# Side-chain swaps in a nanobody against a DUF4258 domain-containing protein

Target, a bacterial DUF4258 domain-containing protein: MRIIYTRHFCEQLEERKRNSPVPLTIELIEDTIKNPDLVMQDPKYSKREWRIKKVAGRCFKVIVEDMGKEIVAITLMFDRTLRRKGLCR

Starting nanobody, numbered sequentially like the target: EVQLVESGGGLVQAGGSLRLSCVASGITLSGGNTAWYRQPPGNERDWVATITSRGTYYADSVKGRFTVSRDNAKNTLYLQMNSLEPEDTATYYCWDFDNDIWGQGTLVTVSS

The predicted pose of the binder on its target:
Amino acid sequence: MRIIYTRHFCEQLEERKRNSPVPLTIELIEDTIKNPDLVMQDPKYSKREWRIKKVAGRCFKVIVEDMGKEIVAITLMFDRTLRRKGLCR
Amino acid sequence: EVQLVESGGGLVQAGGSLRLSCVASGITLSGGNTAWYRQPPGNERDWVATITSRGTYYADSVKGRFTVSRDNAKNTLYLQMNSLEPEDTATYYCWDFDNDIWGQGTLVTVSS
Repeated sequence: MRIIYTRHFCEQLEERKRNSPVPLTIELIEDTIKNPDLVMQDPKYSKREWRIKKVAGRCFKVIVEDMGKEIVAITLMFDRTLRRKGLCR
Repeated sequence: EVQLVESGGGLVQAGGSLRLSCVASGITLSGGNTAWYRQPPGNERDWVATITSRGTYYADSVKGRFTVSRDNAKNTLYLQMNSLEPEDTATYYCWDFDNDIWGQGTLVTVSS
């Protein structure tokens, strides 16, 4: 499985690093994409999925498009709604 | 009108099994993200299990004992609960993430 990081993803990563509660390493990002704790369908975009990893009581989310042999990483965030709902305890 | 209605709760002895149902109306569950939560007496609502288009996911406390499933033709979410313990006593709620809608709950009491 090959992961493709778009320019937008890389820009978002640099922005998120400035205020991240934990280090946003390539290891964490790849682990989240490859071995998520939870995968949810994006409610608005049928080709997108949320790959979610529990990190220090928070929901680290990478939004991807899974193309089979390739996964395109679109953006990343710590999802406050999922955390509030208790999915990452 | 959009509704989620849970049923199948009741009194069961420890070690027993119970199957809960959550029937949706006004929305379609197929392809979406739906979950079971439970609220033990005097406690906050806890996540139990989620079903998505990619699979099923469980809280550690119920793994291997509970199974979430969905019958798309009946627009119904199920929770099969096996090897029940007194600690499983709670009101069980289904939740549709996409529409942020809860059912009214069904009470499960597990006696020793």

None of these binders has been made or assayed, so all structures and effects on binding are predictions.

## Step 1: T28S/R54K

With T28S/R54K, predicted affinity is essentially unchanged, and the starting design remains the current lead. Binder position 28, in CDR1, has no lasting target contact either way. In CDR2, R54 rests against target V39 and E49 and forms salt bridges with E49 and D66. Lysine loses the D66 bridge but also avoids the target's like-charged R51, so the effects may cancel.

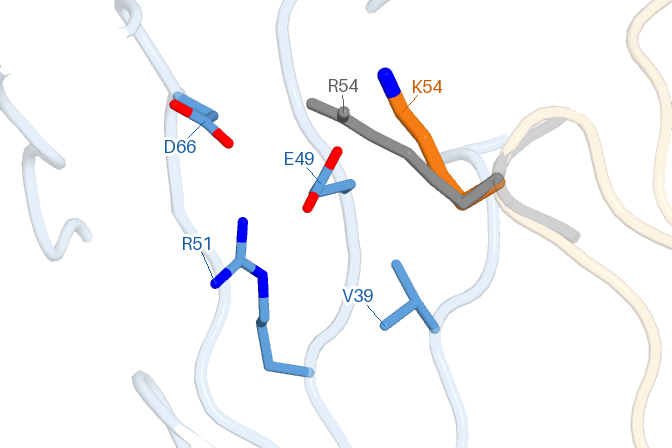
R54K beside target V39, E49, R51 and D66, with the old side chain gray, the new one orange and target residues blue. In every panel, a dashed line is a polar contact in that particular model; some don't hold up in repeat predictions, and the text doesn't count them.

## Step 2: Y57K

Y57K comes out far behind in the prediction and is dropped. The CDR2 tyrosine lies across target D37, L38 and V39 and hydrogen-bonds to the V39 backbone. The lysine variant cannot be placed reliably, perhaps because a flexible, charged chain covers this largely nonpolar strand poorly.

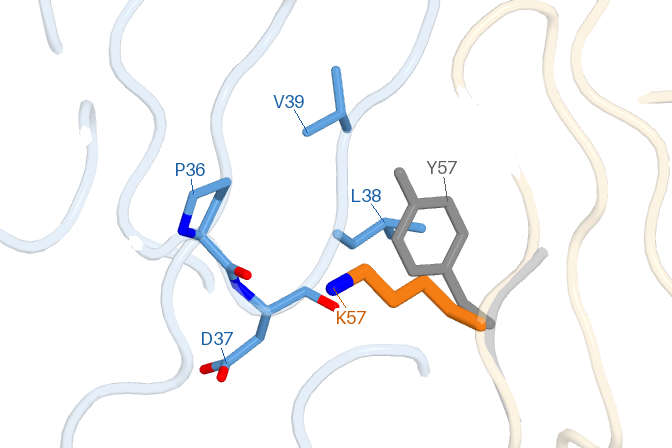
Y57K laid onto the earlier pose, with target P36, D37, L38 and V39.

## Step 3: R54H/N99R

R54H/N99R is predicted to strengthen binding and becomes the current lead. Histidine still touches target V39 and E49, giving up the salt bridges along with the unfavorable approach to R51. Binder position 99, in CDR3, has no persistent contact before or after, although its neighbor D98 now meets target P43. Either swap could be responsible.

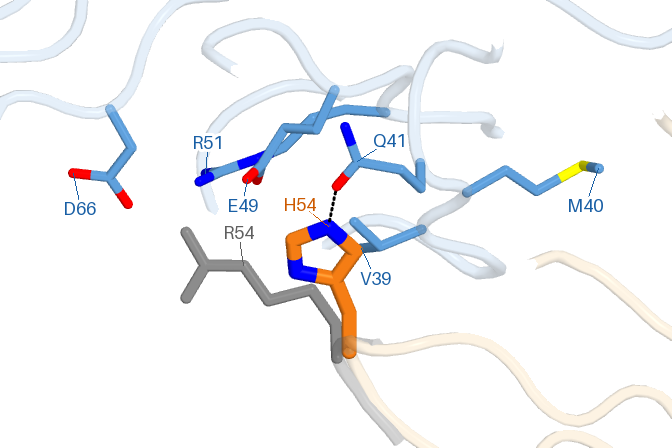
R54H with target V39, M40, Q41, E49, R51 and D66.

## Step 4: D100T

D100T is predicted to destabilize the complex severely and is set aside. The CDR3 aspartate forms a salt bridge with target K85, which neutral threonine cannot replace. No dependable binding geometry emerges, suggesting that this charge pair is an anchor.

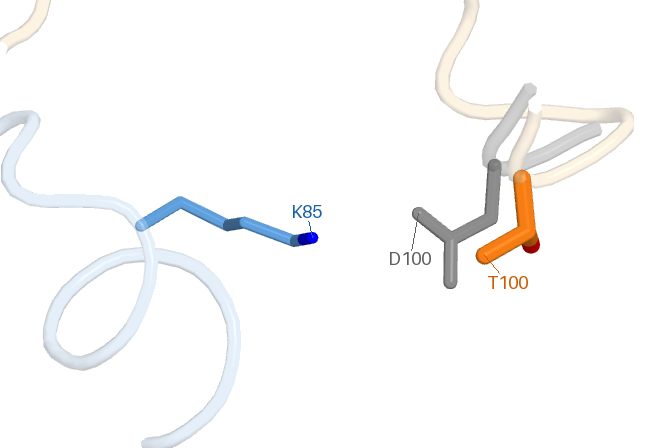
D100T laid onto the earlier pose, with target K85.

## Step 5: T34H/H54S

The modelled interface deteriorates with T34H/H54S, and neither swap is kept. CDR1 position 34 makes no regular target contact with either residue. Serine at 54 reaches target V39 but no longer lies against E49, a plausible cost, though the second swap confounds the comparison.

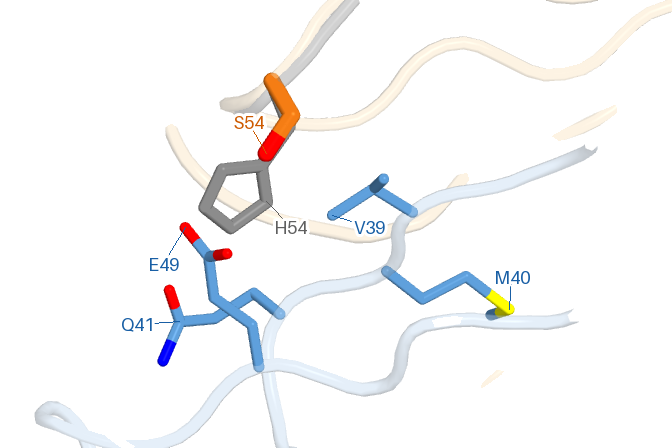
H54S with target V39, M40, Q41 and E49.

## Step 6: H54V/Y57V

Predicted affinity is much lower for H54V/Y57V, so the current lead stands. The swaps remove the rings that meet target V39 and E49 from position 54, and D37 and L38 from position 57. The variant's placement is uncertain. Valine may be too short, but the loss cannot be assigned to one site.

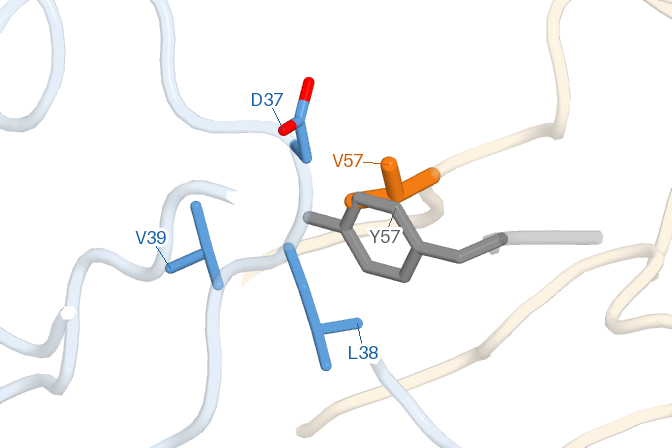
Y57V with target D37, L38 and V39.

## Step 7: G31H/H54R

G31H/H54R comes out behind in the prediction and is discarded. CDR1 position 31 only grazes target Q41 with either residue. Arginine at 54 recovers its salt bridges to target E49 and D66, along with its proximity to R51. Repulsion may offset those bridges, or replacing the flexible glycine may carry its own cost.

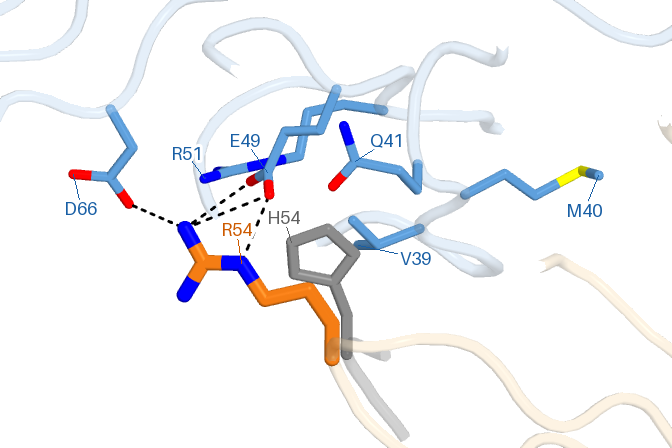
H54R with target V39, M40, Q41, E49, R51 and D66.

## Step 8: S53N/Y57F

The modelled interface improves with S53N/Y57F, giving a new current lead. CDR2 position 53 remains in glancing contact with target Q41. Phenylalanine loses tyrosine's contact with target D37 and its hydrogen bond to V39, but sits against L38 and V39, while binder T50 gains contact with L38. The ring appears to matter more than the hydroxyl, although neither swap can be credited alone.

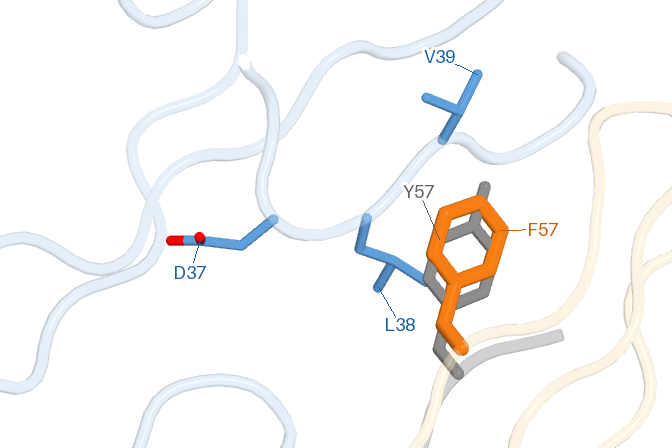
Y57F with target D37, L38 and V39.

## Step 9: G31L/F57V

G31L/F57V is predicted to weaken binding sharply and is not retained. Leucine replaces a glycine that only brushes target Q41, and valine removes the ring covering L38 and V39. The model finds no convincing arrangement. As in step 6, hydrophobicity alone seems insufficient at 57, though valine again comes with another swap.

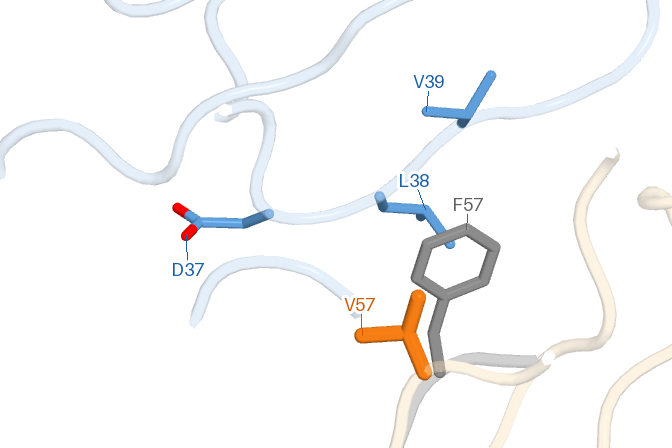
F57V laid onto the earlier pose, with target D37, L38 and V39.

## Step 10: H54S

H54S on its own lowers predicted affinity, so histidine stays. In the current lead, H54 touches target V39, Q41 and E49 and hydrogen-bonds to Q41. Serine keeps V39 and hydrogen-bonds to E49 instead. That bond apparently does not repay the loss of the ring's broader contact.

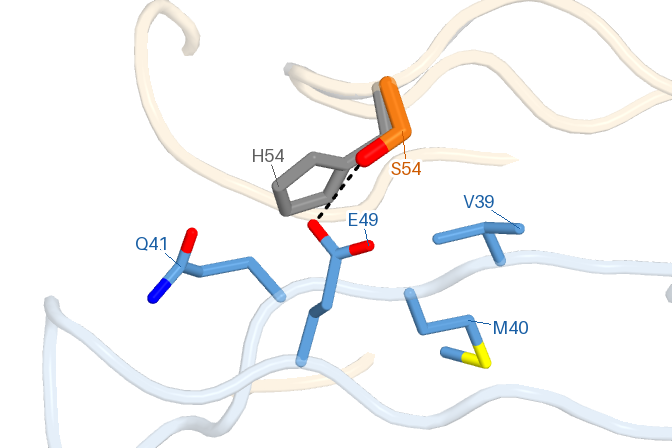
H54S with target V39, M40, Q41 and E49.

## Step 11: T52Y/W95E

T52Y/W95E is predicted to destabilize the complex and is passed over. In CDR2, T52 hydrogen-bonds to the target's V39 backbone and touches M40. Tyrosine trades that bond for one to E49 and spreads over V39, M40 and Q41, while binder H54 loses its V39 contact and its bond to Q41.

In CDR3, glutamate replaces tryptophan's packing against target K85 with a salt bridge, and binder Y37 loses its bond to the K85 backbone. Fresh contacts from binder W47, F57 and F97 evidently do not compensate, and either swap may be at fault.

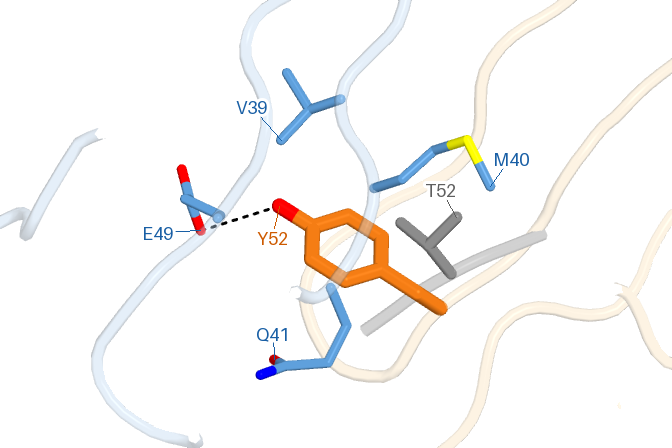
T52Y with target V39, M40, Q41 and E49.

## Step 12: T52D

The modelled interface deteriorates drastically with T52D, leaving the current lead in place. No trustworthy geometry is obtained. Aspartate lacks threonine's hydroxyl and methyl groups, and would probably be costly to bury against the target's V39 backbone and nonpolar M40.

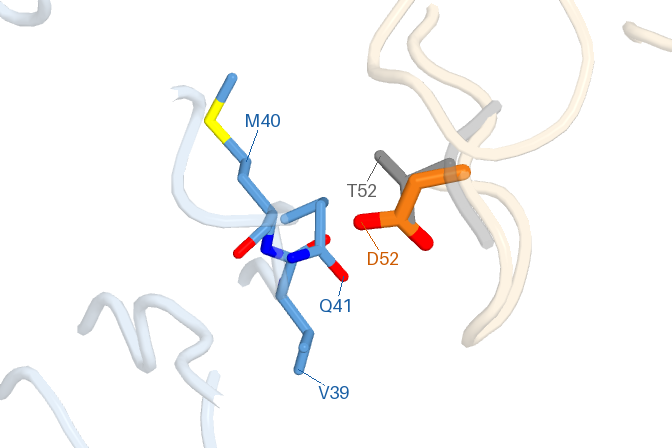
T52D with target V39, M40 and Q41.

## Step 13: T50V/T52I

T50V/T52I falls far behind in the prediction and is abandoned. Valine at CDR2 position 50 preserves contact with target L38. Isoleucine touches V39 and M40 but cannot hydrogen-bond to the backbone. Binder H54 also leaves V39 and Q41 and bonds to E49. Every replacement of T52 points to a need for its small, hydroxyl-bearing side chain, though T50V may contribute here.

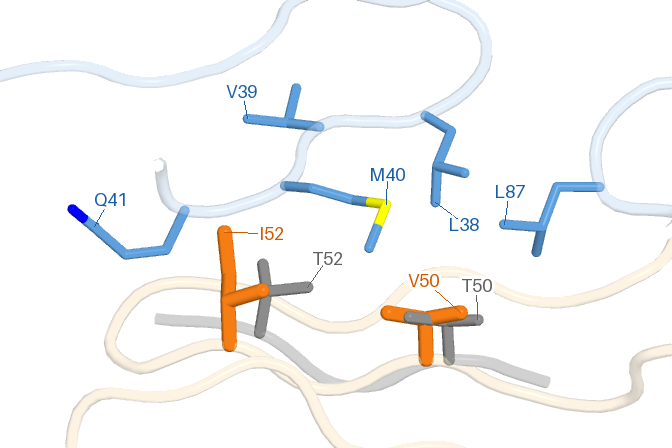
T50V and T52I with target L38, V39, M40, Q41 and L87.

## Step 14: H54K

Predicted affinity is lower with H54K, which is not adopted. Lysine keeps contact with target V39 and E49 and adds a salt bridge to E49, but loses histidine's packing and hydrogen bond with Q41. The compact ring seems to fit this spot better than a flexible cation does.

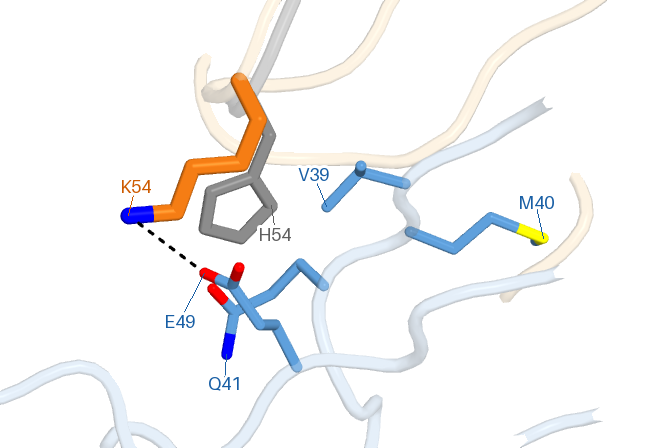
H54K with target V39, M40, Q41 and E49.

## Step 15: N33Q

N33Q is predicted to stabilize the complex and is carried forward. Both CDR1 amides lie against target M40 and Q41 and hydrogen-bond to the Q41 backbone, so the local contacts do not explain the gain.

In the binder's framework, Y37 gains contact with target G86, E44 meets R89, and R45 takes over from Y37 in bonding to the K85 backbone. Binder H54 meanwhile lets go of Q41, so that contact is evidently dispensable. The longer glutamine may let the whole nanobody settle slightly differently.

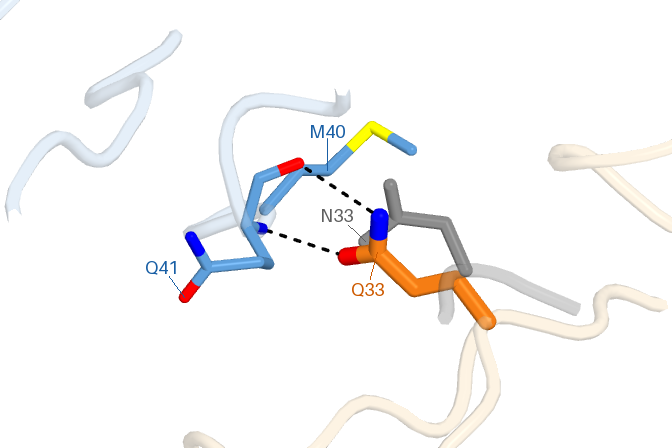
N33Q with target M40 and Q41.

## Step 16: H54G/F57N

H54G/F57N is predicted to weaken binding greatly and is left behind. Glycine removes the side chain meeting target V39 and E49, and asparagine puts a small polar group where a ring covered L38 and V39. The model cannot settle on a placement, and the two effects cannot be separated.

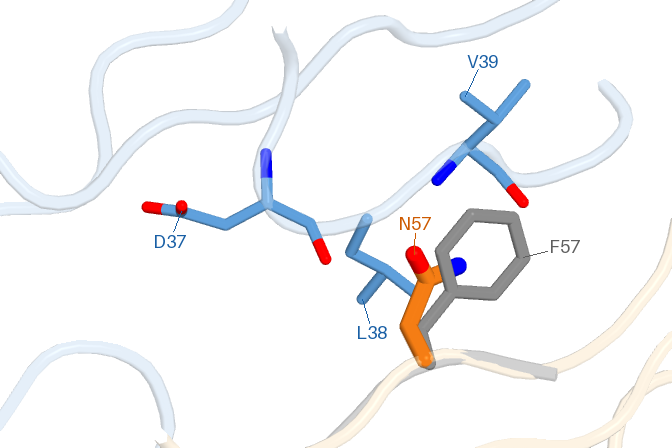
F57N laid onto the earlier pose, with target D37, L38 and V39.

## The resulting design

The best design, from step 15, carries N33Q/S53N/R54H/Y57F/N99R. It comes out far ahead of the start in the prediction, with a confidently modelled interface.

Final sequence: EVQLVESGGGLVQAGGSLRLSCVASGITLSGGQTAWYRQPPGNERDWVATITNHGTFYADSVKGRFTVSRDNAKNTLYLQMNSLEPEDTATYYCWDFDRDIWGQGTLVTVSS

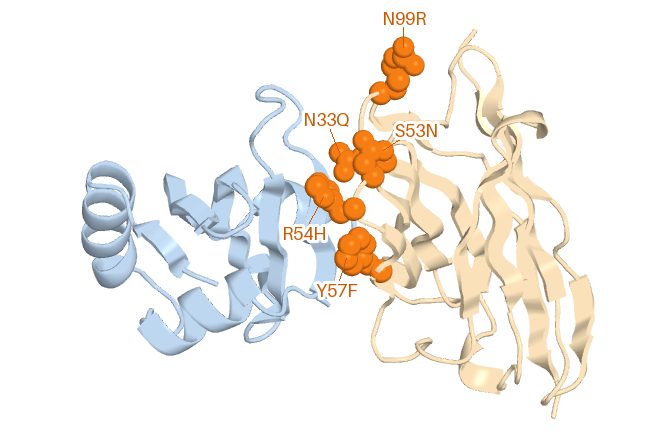
The final complex, with the target pale blue, the binder pale orange and side chains that differ from the start as orange spheres.

## What this target wants from a binder

Along the target strand from L38 to Q41, the predictions favor close packing combined with hydrogen bonds to the backbone. That means threonine at binder position 52, glutamine at 33 and an aromatic ring at 57. At 54, beside target V39 and E49, histidine is preferred to serine or lysine. Binder T50 covers target L38, and F97, never varied, lies against M40, P43 and W50.

At target K85, the predictions favor retaining the binder's acidic D100, with W95, Y37 and W102 packed around the lysine. Binder E44 and D46 pair with target R89, and W47 meets G86 and L87, although these framework residues were never swapped.

The changes to avoid, by these predictions, are removing the charge at 100, losing the ring at 57, and putting charge or bulk at 52. A new salt bridge is no guarantee of higher predicted affinity, especially when it replaces a well-fitted ring.